Designing a minibinder against an SRPBCC domain-containing protein

A histidine sits on one strand of our target, an SRPBCC domain-containing protein from Actinomycetes, with greasy side chains nearby and charged helices beyond them. A 63-residue, three-helix minibinder lies across this site. Every structure and effect here is computational: a prediction, not an assay, decides each outcome.

The target sequence is: MNSLTKTFSVDRTPEEAFRAITNVRGWWSGEIEGGTETLGDEFTYRVQDIHYSKFRITELVPAKKVSWLVLDSYLSFIHDKEEWTGTTVNFELFERDGRTQLSFTHEGLLPAHECFDVCSDAWGEYINGSLRQLITTGSGLPNSYERDEVIEGVRARESRL

The starting binder is: MSLEERVEEVLEEFLEFLREHGLIHEYYQMQMAYMGMKVDGESPEDILEMLEELYERFERRYQ

A model of the two together, with the target as the first chain:
């Protein structure tokens, strides 16, 4: 019964990590629409018609915490398509021994939920891979419209009949 | 080995390939597509054909 949690540590300041977290276009998707850096901002994440999520920044404590409430969601690849709605995404920063620890939690997404394994794996790649890389190197691995080849390949096959 | 076991084997190989090359979005897209095909009741034969086509295409590009 554990909430989805990802953690890592870096040799960067909490201020640098915080700035990277709020630069959502730099690590999650270049196609994010809306504001991502100010309390009360609302933004959307979309992968064609198969994943849609809308967020509001509900907590923003410089160099310490960022929280997003999921206002709306549609995950076409599972039966409970609105499974993320009402859940909360949290980023917390702590200083330990001259390093910064980042703790990511998707609160309310539980092992019994249909998408948990896929979503946990994907969050692991974005948080421990892309976001960590953005913090440490200045360049993440965000999604872009030009990288929809897997989805496009599946659709092309379906359209043949 | 059953056809479904073969599908899972190819899927795991392709997902690992994507992860190793830093192709995070393709990784997530592939997982979503696979789940969607399962929810839609796609046959293991059709799923395997799609996986092999995509994996072969990515191998050519990133080798």
């Amino acid at each position: 019964m554990n909430s989805l949690t990802k953690t890592f540590s870096v040799d960067r300041t909490p201020e640098e990590a915080f700035r990277a977290i709020t630069n959502v276009r730099g690590w999650w998707s270049g196609e994010i629409e809306g504001g991502t850096e100010t309390l009360g901002d609302e933004f959307t994440y979309r992968v064609q018609d198969i994943h849609y999520s809308k967020f509001r920044i509900t907590e923003l404590v410089p160099a310490k915490k960022v929280s997003w409430l999921v206002l709306d969601s549609y995950l076409s690849f599972i039966h409970d398509k609105e499974e993320w709605t009402g859940t909360t995404v949290n980023f917390e920063l702590f200083e330990r021994d001259g390093r910064t620890q980042l703790s990511f939690t998707h609160e309310g997404l539980l092992p019994a939920h249909e998408c948990f394994d896929v979503c946990s794996d994907a969050w692991g790649e974005y948080i421990n891979g892309s976001l960590r890389q953005l913090i440490t190197t200045g360049s993440g691995l965000p999604n872009s419209y030009e990288r929809d080849e897997v989805i496009e390949g599946v659709r092309a096959r379906e359209s043949r009949l | 080995m059953s056809l479904e076991e073969r599908v899972e084997e190819v899927l795991e190989e392709f997902l690992e390939f994507l992860r190793e090359h830093g192709l995070i979005h393709e990784y997530y897209q592939m997982q979503m597509a696979y789940m969607g095909m399962k929810v839609d009741g796609e046959s293991p034969e059709d799923i395997l054909e799609m996986l092999e086509e995509l994996y072969e295409r990515f191998e050519r590009r990133y080798q």

The binder's second helix makes most of the contacts, including a hydrogen bond from its Y28 to that histidine, the target's H51. Each trial mutates the best design so far and is compared with it.

Problem: Does R61H, in the binder's third helix, strengthen, weaken or preserve predicted binding?

Solution: It weakens it, by this estimate. R61 forms a salt bridge with the target's E149, while histidine, shorter and mostly uncharged, finds no steady partner. Losing that charge pair is a plausible cause, though some second-helix packing also goes. We keep the starting design.

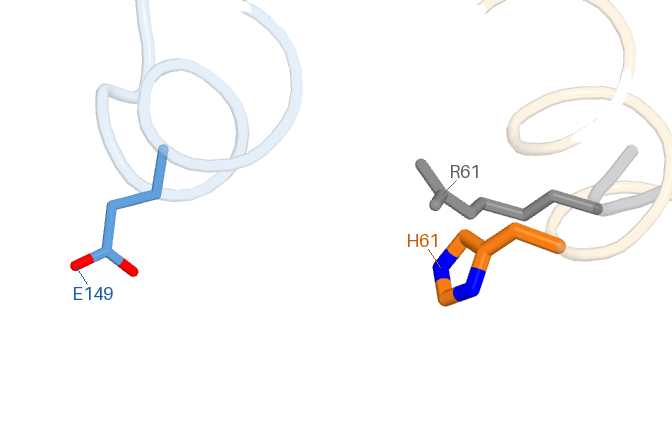
R61H beside the target's E149, with the old side chain gray, the new one orange and target residues blue. Throughout, dashed lines are the polar contacts of just the one model drawn; only those that persist from model to model count as bonds in the text.

Problem: Does predicted binding rise after Q29M, in the second helix?

Solution: No, it falls. Q29 hydrogen-bonds to the target's D148 and the backbone of its R147. Methionine keeps the packing against the target's V150 and I151 and adds V47, but gives up those bonds. That trade seems unfavorable for methionine here, and the glutamine stays.

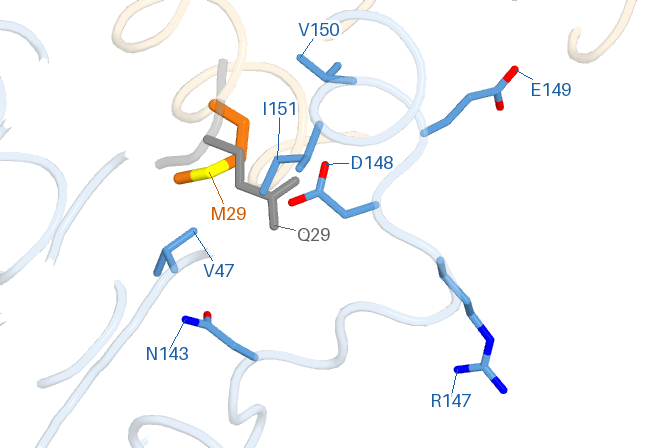
Q29M among target residues including V47, R147, D148, V150 and I151.

Problem: Does Y27K, also in the second helix, reduce the binder's predicted affinity?

Solution: No, it raises it. The tyrosine rests against the target's D121 and E125, and lysine forms salt bridges with both. A positive charge probably suits this acidic patch better than an aromatic ring does. Y27K is carried forward.

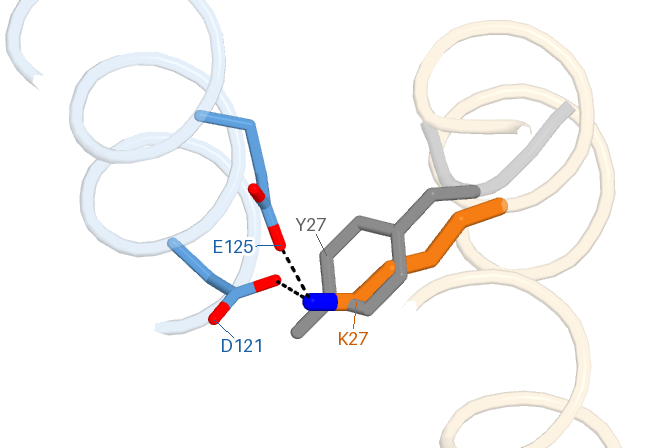
Y27K with the target's D121 and E125.

Problem: With H25N, early in the second helix, would the binder be expected to hold on more firmly?

Solution: No, far less firmly. H25 hydrogen-bonds to the target's Y126 and packs against its N143 and R147. Asparagine engages only N143, and the binder's K27 loses its bridge to the target's D121. The smaller amide may settle this end of the helix differently. We discard it.

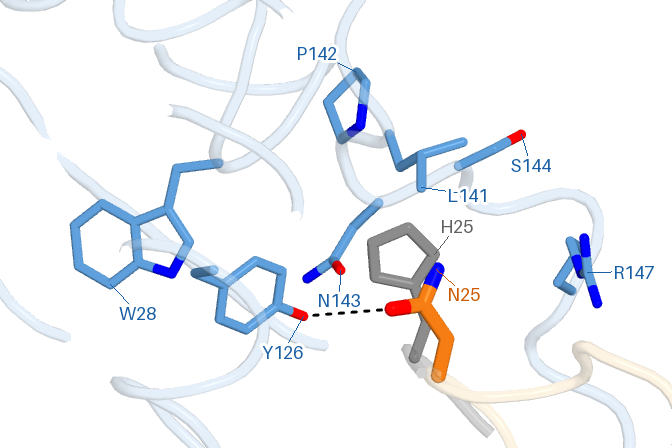
H25N among target residues including Y126, N143 and R147.

Problem: What is the best estimate for R61M, in the third helix: stronger, weaker or unchanged binding?

Solution: Weaker, by this estimate. Methionine is long and flexible like arginine, yet it makes no steady contact and the salt bridge to the target's E149 disappears. Together with the histidine result, this suggests that charge matters here more than length. R61 stays.

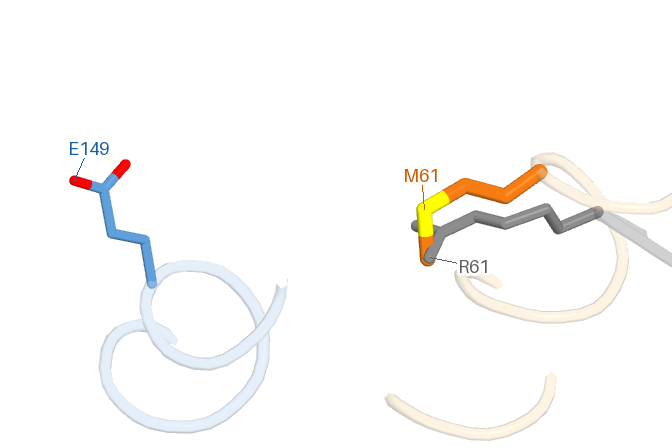
R61M with the target's E149.

Problem: Does computed binding rise when K27S, in the second helix, is combined with D46K and F58L, in the third?

Solution: No, it falls sharply. Serine loses the salt bridges to the target's D121 and E125, and K46 only grazes the target's R157, with which aspartate had paired. Leucine barely reaches the target's V150, where phenylalanine lay against both V150 and E149. The whole binder shifts, and its Y28 loses the hydrogen bond to the target's H51. No single mutation can be blamed, and none is kept.

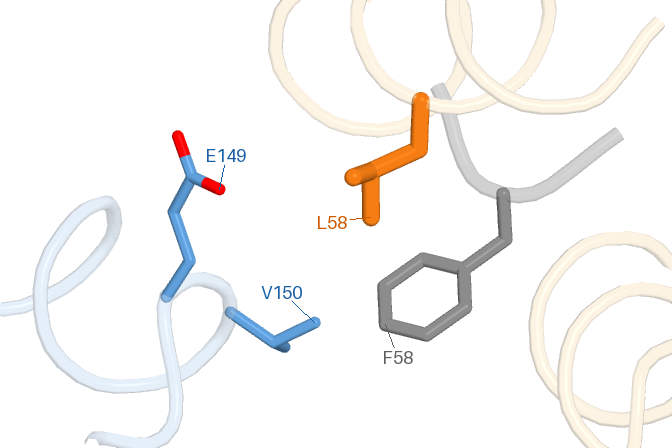
F58L with the target's E149 and V150.

Problem: Do R19T, in the first helix, and I24L and M32L, in the second, together reduce predicted affinity?

Solution: Yes, by a lot. Threonine gives up arginine's faint contact with the target's E125, while L24 keeps isoleucine's partners and adds the target's L141. M32 lies against the target's V47, I50 and F77, and leucine trades V47 for V118. Its branched shape may fit this patch poorly, but the trial cannot separate the mutations. All are dropped.

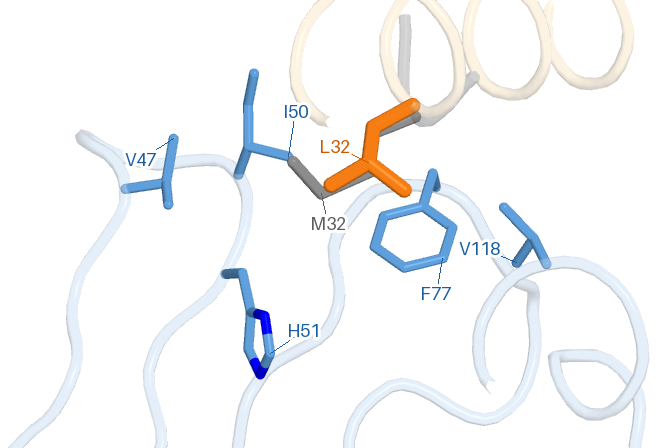
M32L with the target's V47, I50, H51, F77 and V118.

Problem: Would R57D, in the third helix, give the binder a firmer predicted hold?

Solution: No, about as firm as before. R57 only brushes the target's E149 and G153 in the best design so far, and aspartate has no steady contact. So loose a contact probably leaves little to lose, even when the charge reverses. We keep the arginine.

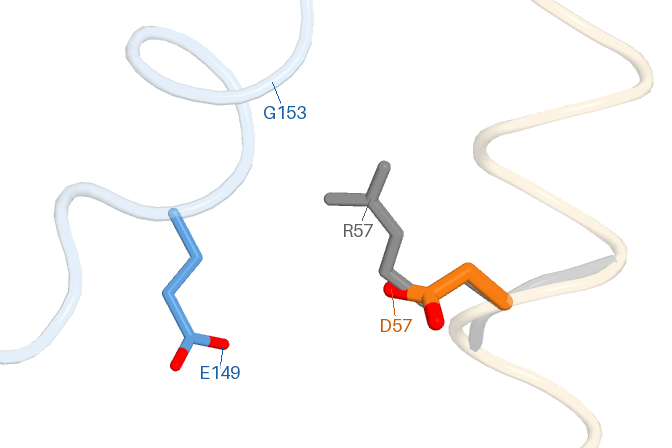
R57D with the target's E149 and G153.

Problem: Is E53L, one turn earlier in that helix, expected to strengthen, weaken or preserve binding?

Solution: It preserves it, by this estimate. The glutamate's salt bridge to the target's R160 goes, and leucine puts nothing in its place. That bridge apparently contributes little, as is common for charge pairs exposed to water. E53 remains.

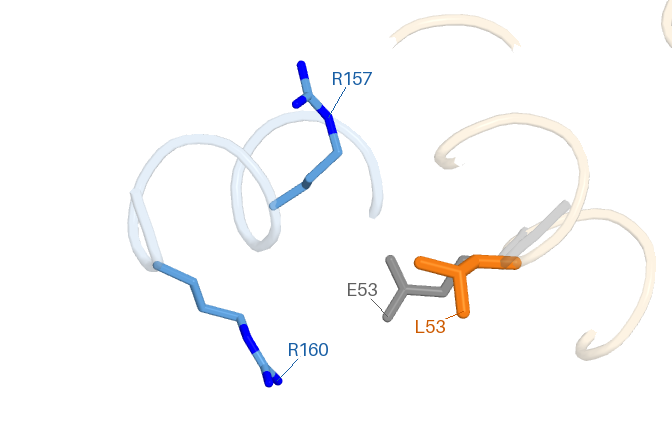
E53L with the target's R157 and R160.

Problem: Does modelled binding rise after V39K, at the far end of the second helix?

Solution: Yes, it rises. Valine touches the target's I78 and H79, and lysine extends that packing to F77. Its long hydrocarbon stem may be what helps, despite a positive tip near the target's K81. The target's R157 also switches salt-bridge partners, from the binder's E49 to its E42. V39K joins the best design so far.

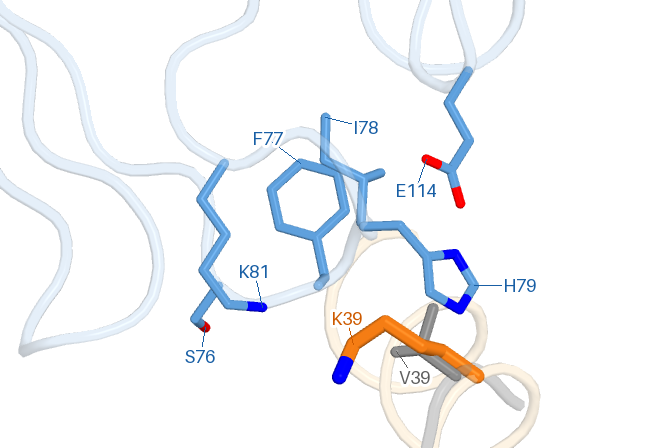
V39K among target residues including F77, I78, H79 and K81.

Problem: Does I24P, at the start of the second helix, reduce predicted affinity?

Solution: Yes, it reduces it. Proline touches the same target residues as isoleucine, E125, Y126 and L141, so the contacts do not explain the drop. Its smaller surface or constrained backbone may be responsible. I24 stays.

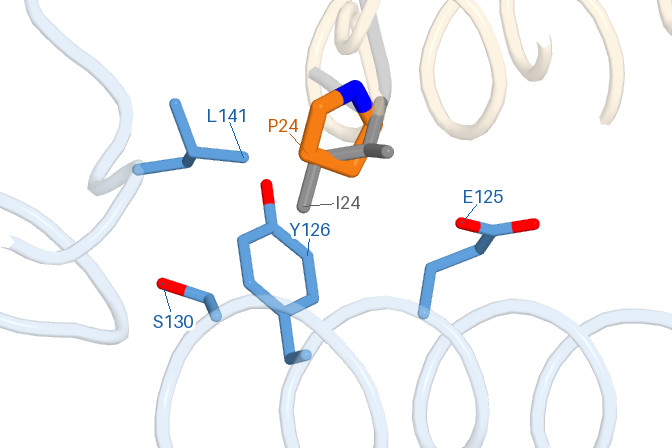
I24P with the target's E125, Y126, S130 and L141.

Problem: With M32F, in the middle of the second helix, would the predicted hold be firmer?

Solution: No, far weaker. Like leucine earlier, phenylalanine keeps the target's I50 and F77 but swaps V47 for V118. The binder's I24 also loses its packing against the target's Y126 and L141. This time the mutation stands alone, suggesting that flexible methionine fits where a rigid ring nudges the helix out of place. We keep M32.

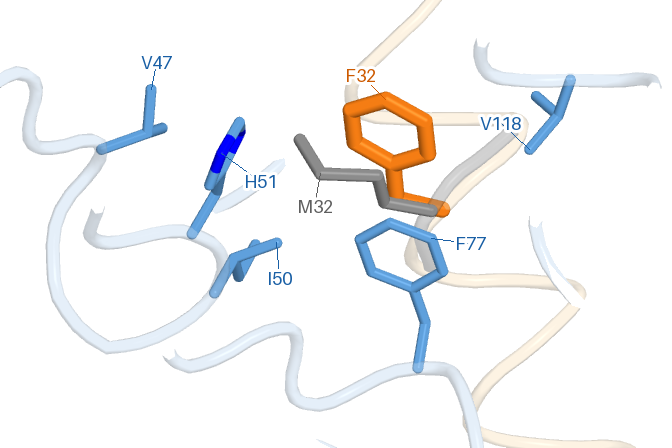
M32F with the target's V47, I50, H51, F77 and V118.

Problem: Taken together, do H25G, K27T and Q29L, all in the second helix, strengthen, weaken or preserve predicted binding?

Solution: They preserve it, by this estimate. Glycine replaces histidine's contacts with a backbone hydrogen bond to the target's Y145, and threonine loses the bridges to its D121 and E125. Leucine sheds glutamine's hydrogen bonds but still packs against the target's V150 and I151. Gains may be offsetting losses, so H25, K27 and Q29 appear replaceable in the right company. The set is not adopted.

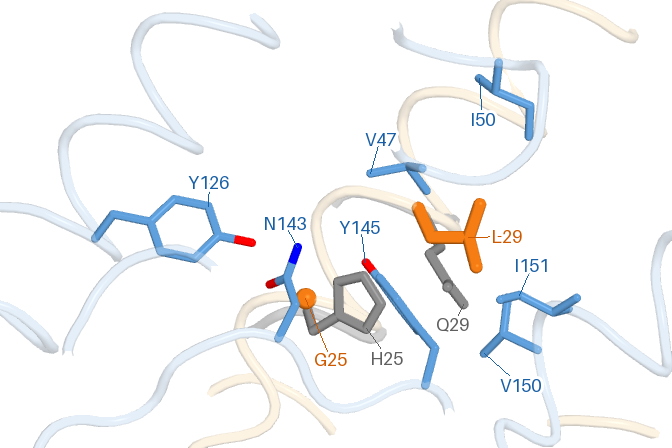
Q29L and H25G among target residues including N143, Y145, V150 and I151.

Problem: Does predicted binding rise with G22L, in the loop before the second helix, plus K27R and Q29L within that helix?

Solution: Yes, it rises. Leucine at 22 packs against the target's L141, which glycine hardly reaches. Arginine keeps the salt bridge to the target's D121 and lies along its E125, while L29 gives up glutamine's hydrogen bonds and rests on the target's I151. Better hydrophobic packing is a plausible explanation, though no mutation can be credited alone. Position 29 evidently can manage without those bonds, so their loss may not fully explain Q29M. The whole set is carried forward.

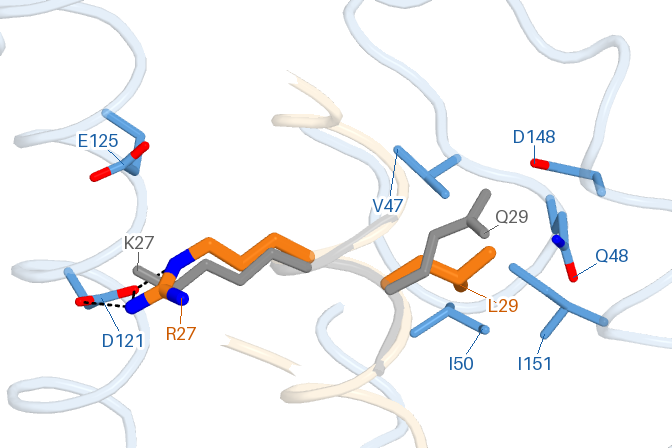
Q29L and K27R among target residues including D121, E125, D148 and I151.

Problem: Do I24V, E26Y and R27A, near the start of the second helix, together reduce predicted affinity?

Solution: Yes, they reduce it. The smaller valine loses the target's Y126 and L141, and alanine loses its D121 and E125. Tyrosine gives up glutamate's salt bridge to the target's R147, gaining contact with Y145 and a hydrogen bond to D148. The gains seem not to cover the losses, although we cannot apportion them. None is kept.

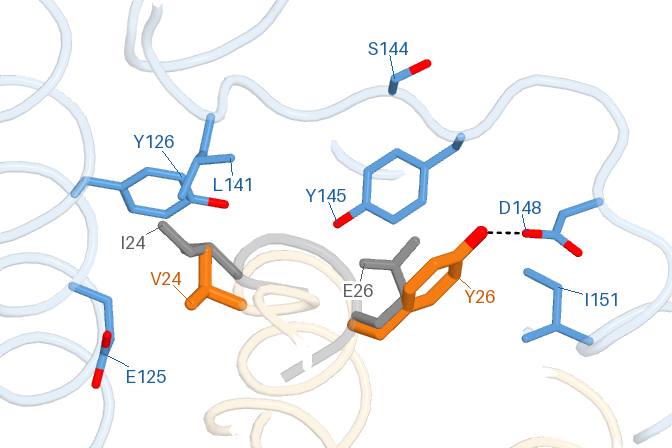
E26Y and I24V among target residues including E125, Y126, L141, Y145 and D148.

Problem: With E49K, in the third helix, would the binder be expected to hold on more firmly?

Solution: No, about as firmly as before. Neither glutamate nor lysine has a steady target contact in this design, which probably explains why reversing the charge matters so little. E49 stays.

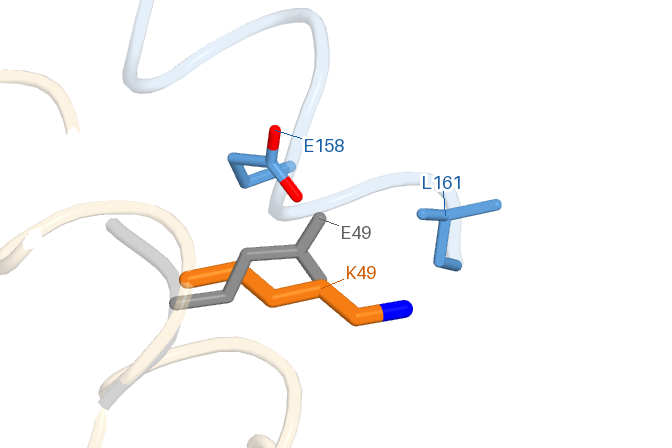
E49K with the target's E158 and L161.

The best design overall carries G22L, Y27R, Q29L and V39K. Its predicted binding is far better than the starting design's, and its interface is modelled with confidence.

Its sequence is: MSLEERVEEVLEEFLEFLREHLLIHERYLMQMAYMGMKKDGESPEDILEMLEELYERFERRYQ

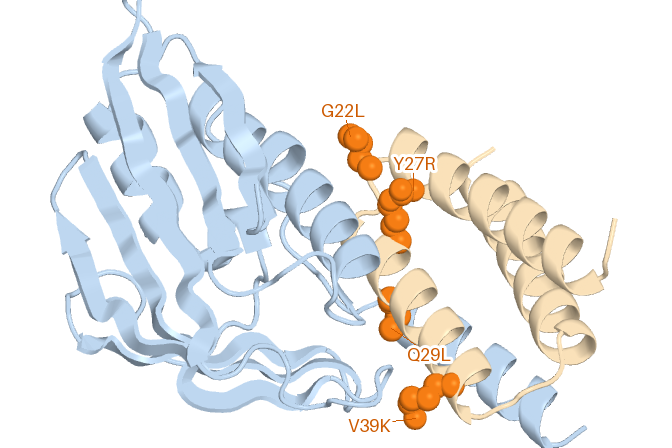
The final complex, with the target pale blue, the binder pale orange and side chains that differ from the start as orange spheres.

The predictions favor a binder anchored by its second helix. They prefer methionine at 32, against the target's V47, I50 and F77, and isoleucine at 24, against its Y126 and L141. Position 27 does well with a long, positive side chain facing the target's D121 and E125, and position 39 with lysine lying along its F77, I78 and H79. Leucines at 22 and 29, against the target's L141 and I151, are favored as part of a set with R27. The binder's Y28 still hydrogen-bonds to the target's H51 in the final model, though no trial mutates it.

The predictions disfavor phenylalanine at 32, proline at 24, asparagine at 25 and methionine at 29. They also prefer arginine at 61 to histidine or methionine, although its bridge to the target's E149 is absent from the final model. Positions 49, 53 and 57 tolerate the changes tried, so this target seems to ask most of the second helix: a close hydrophobic fit, with a positive charge beside its acidic patch.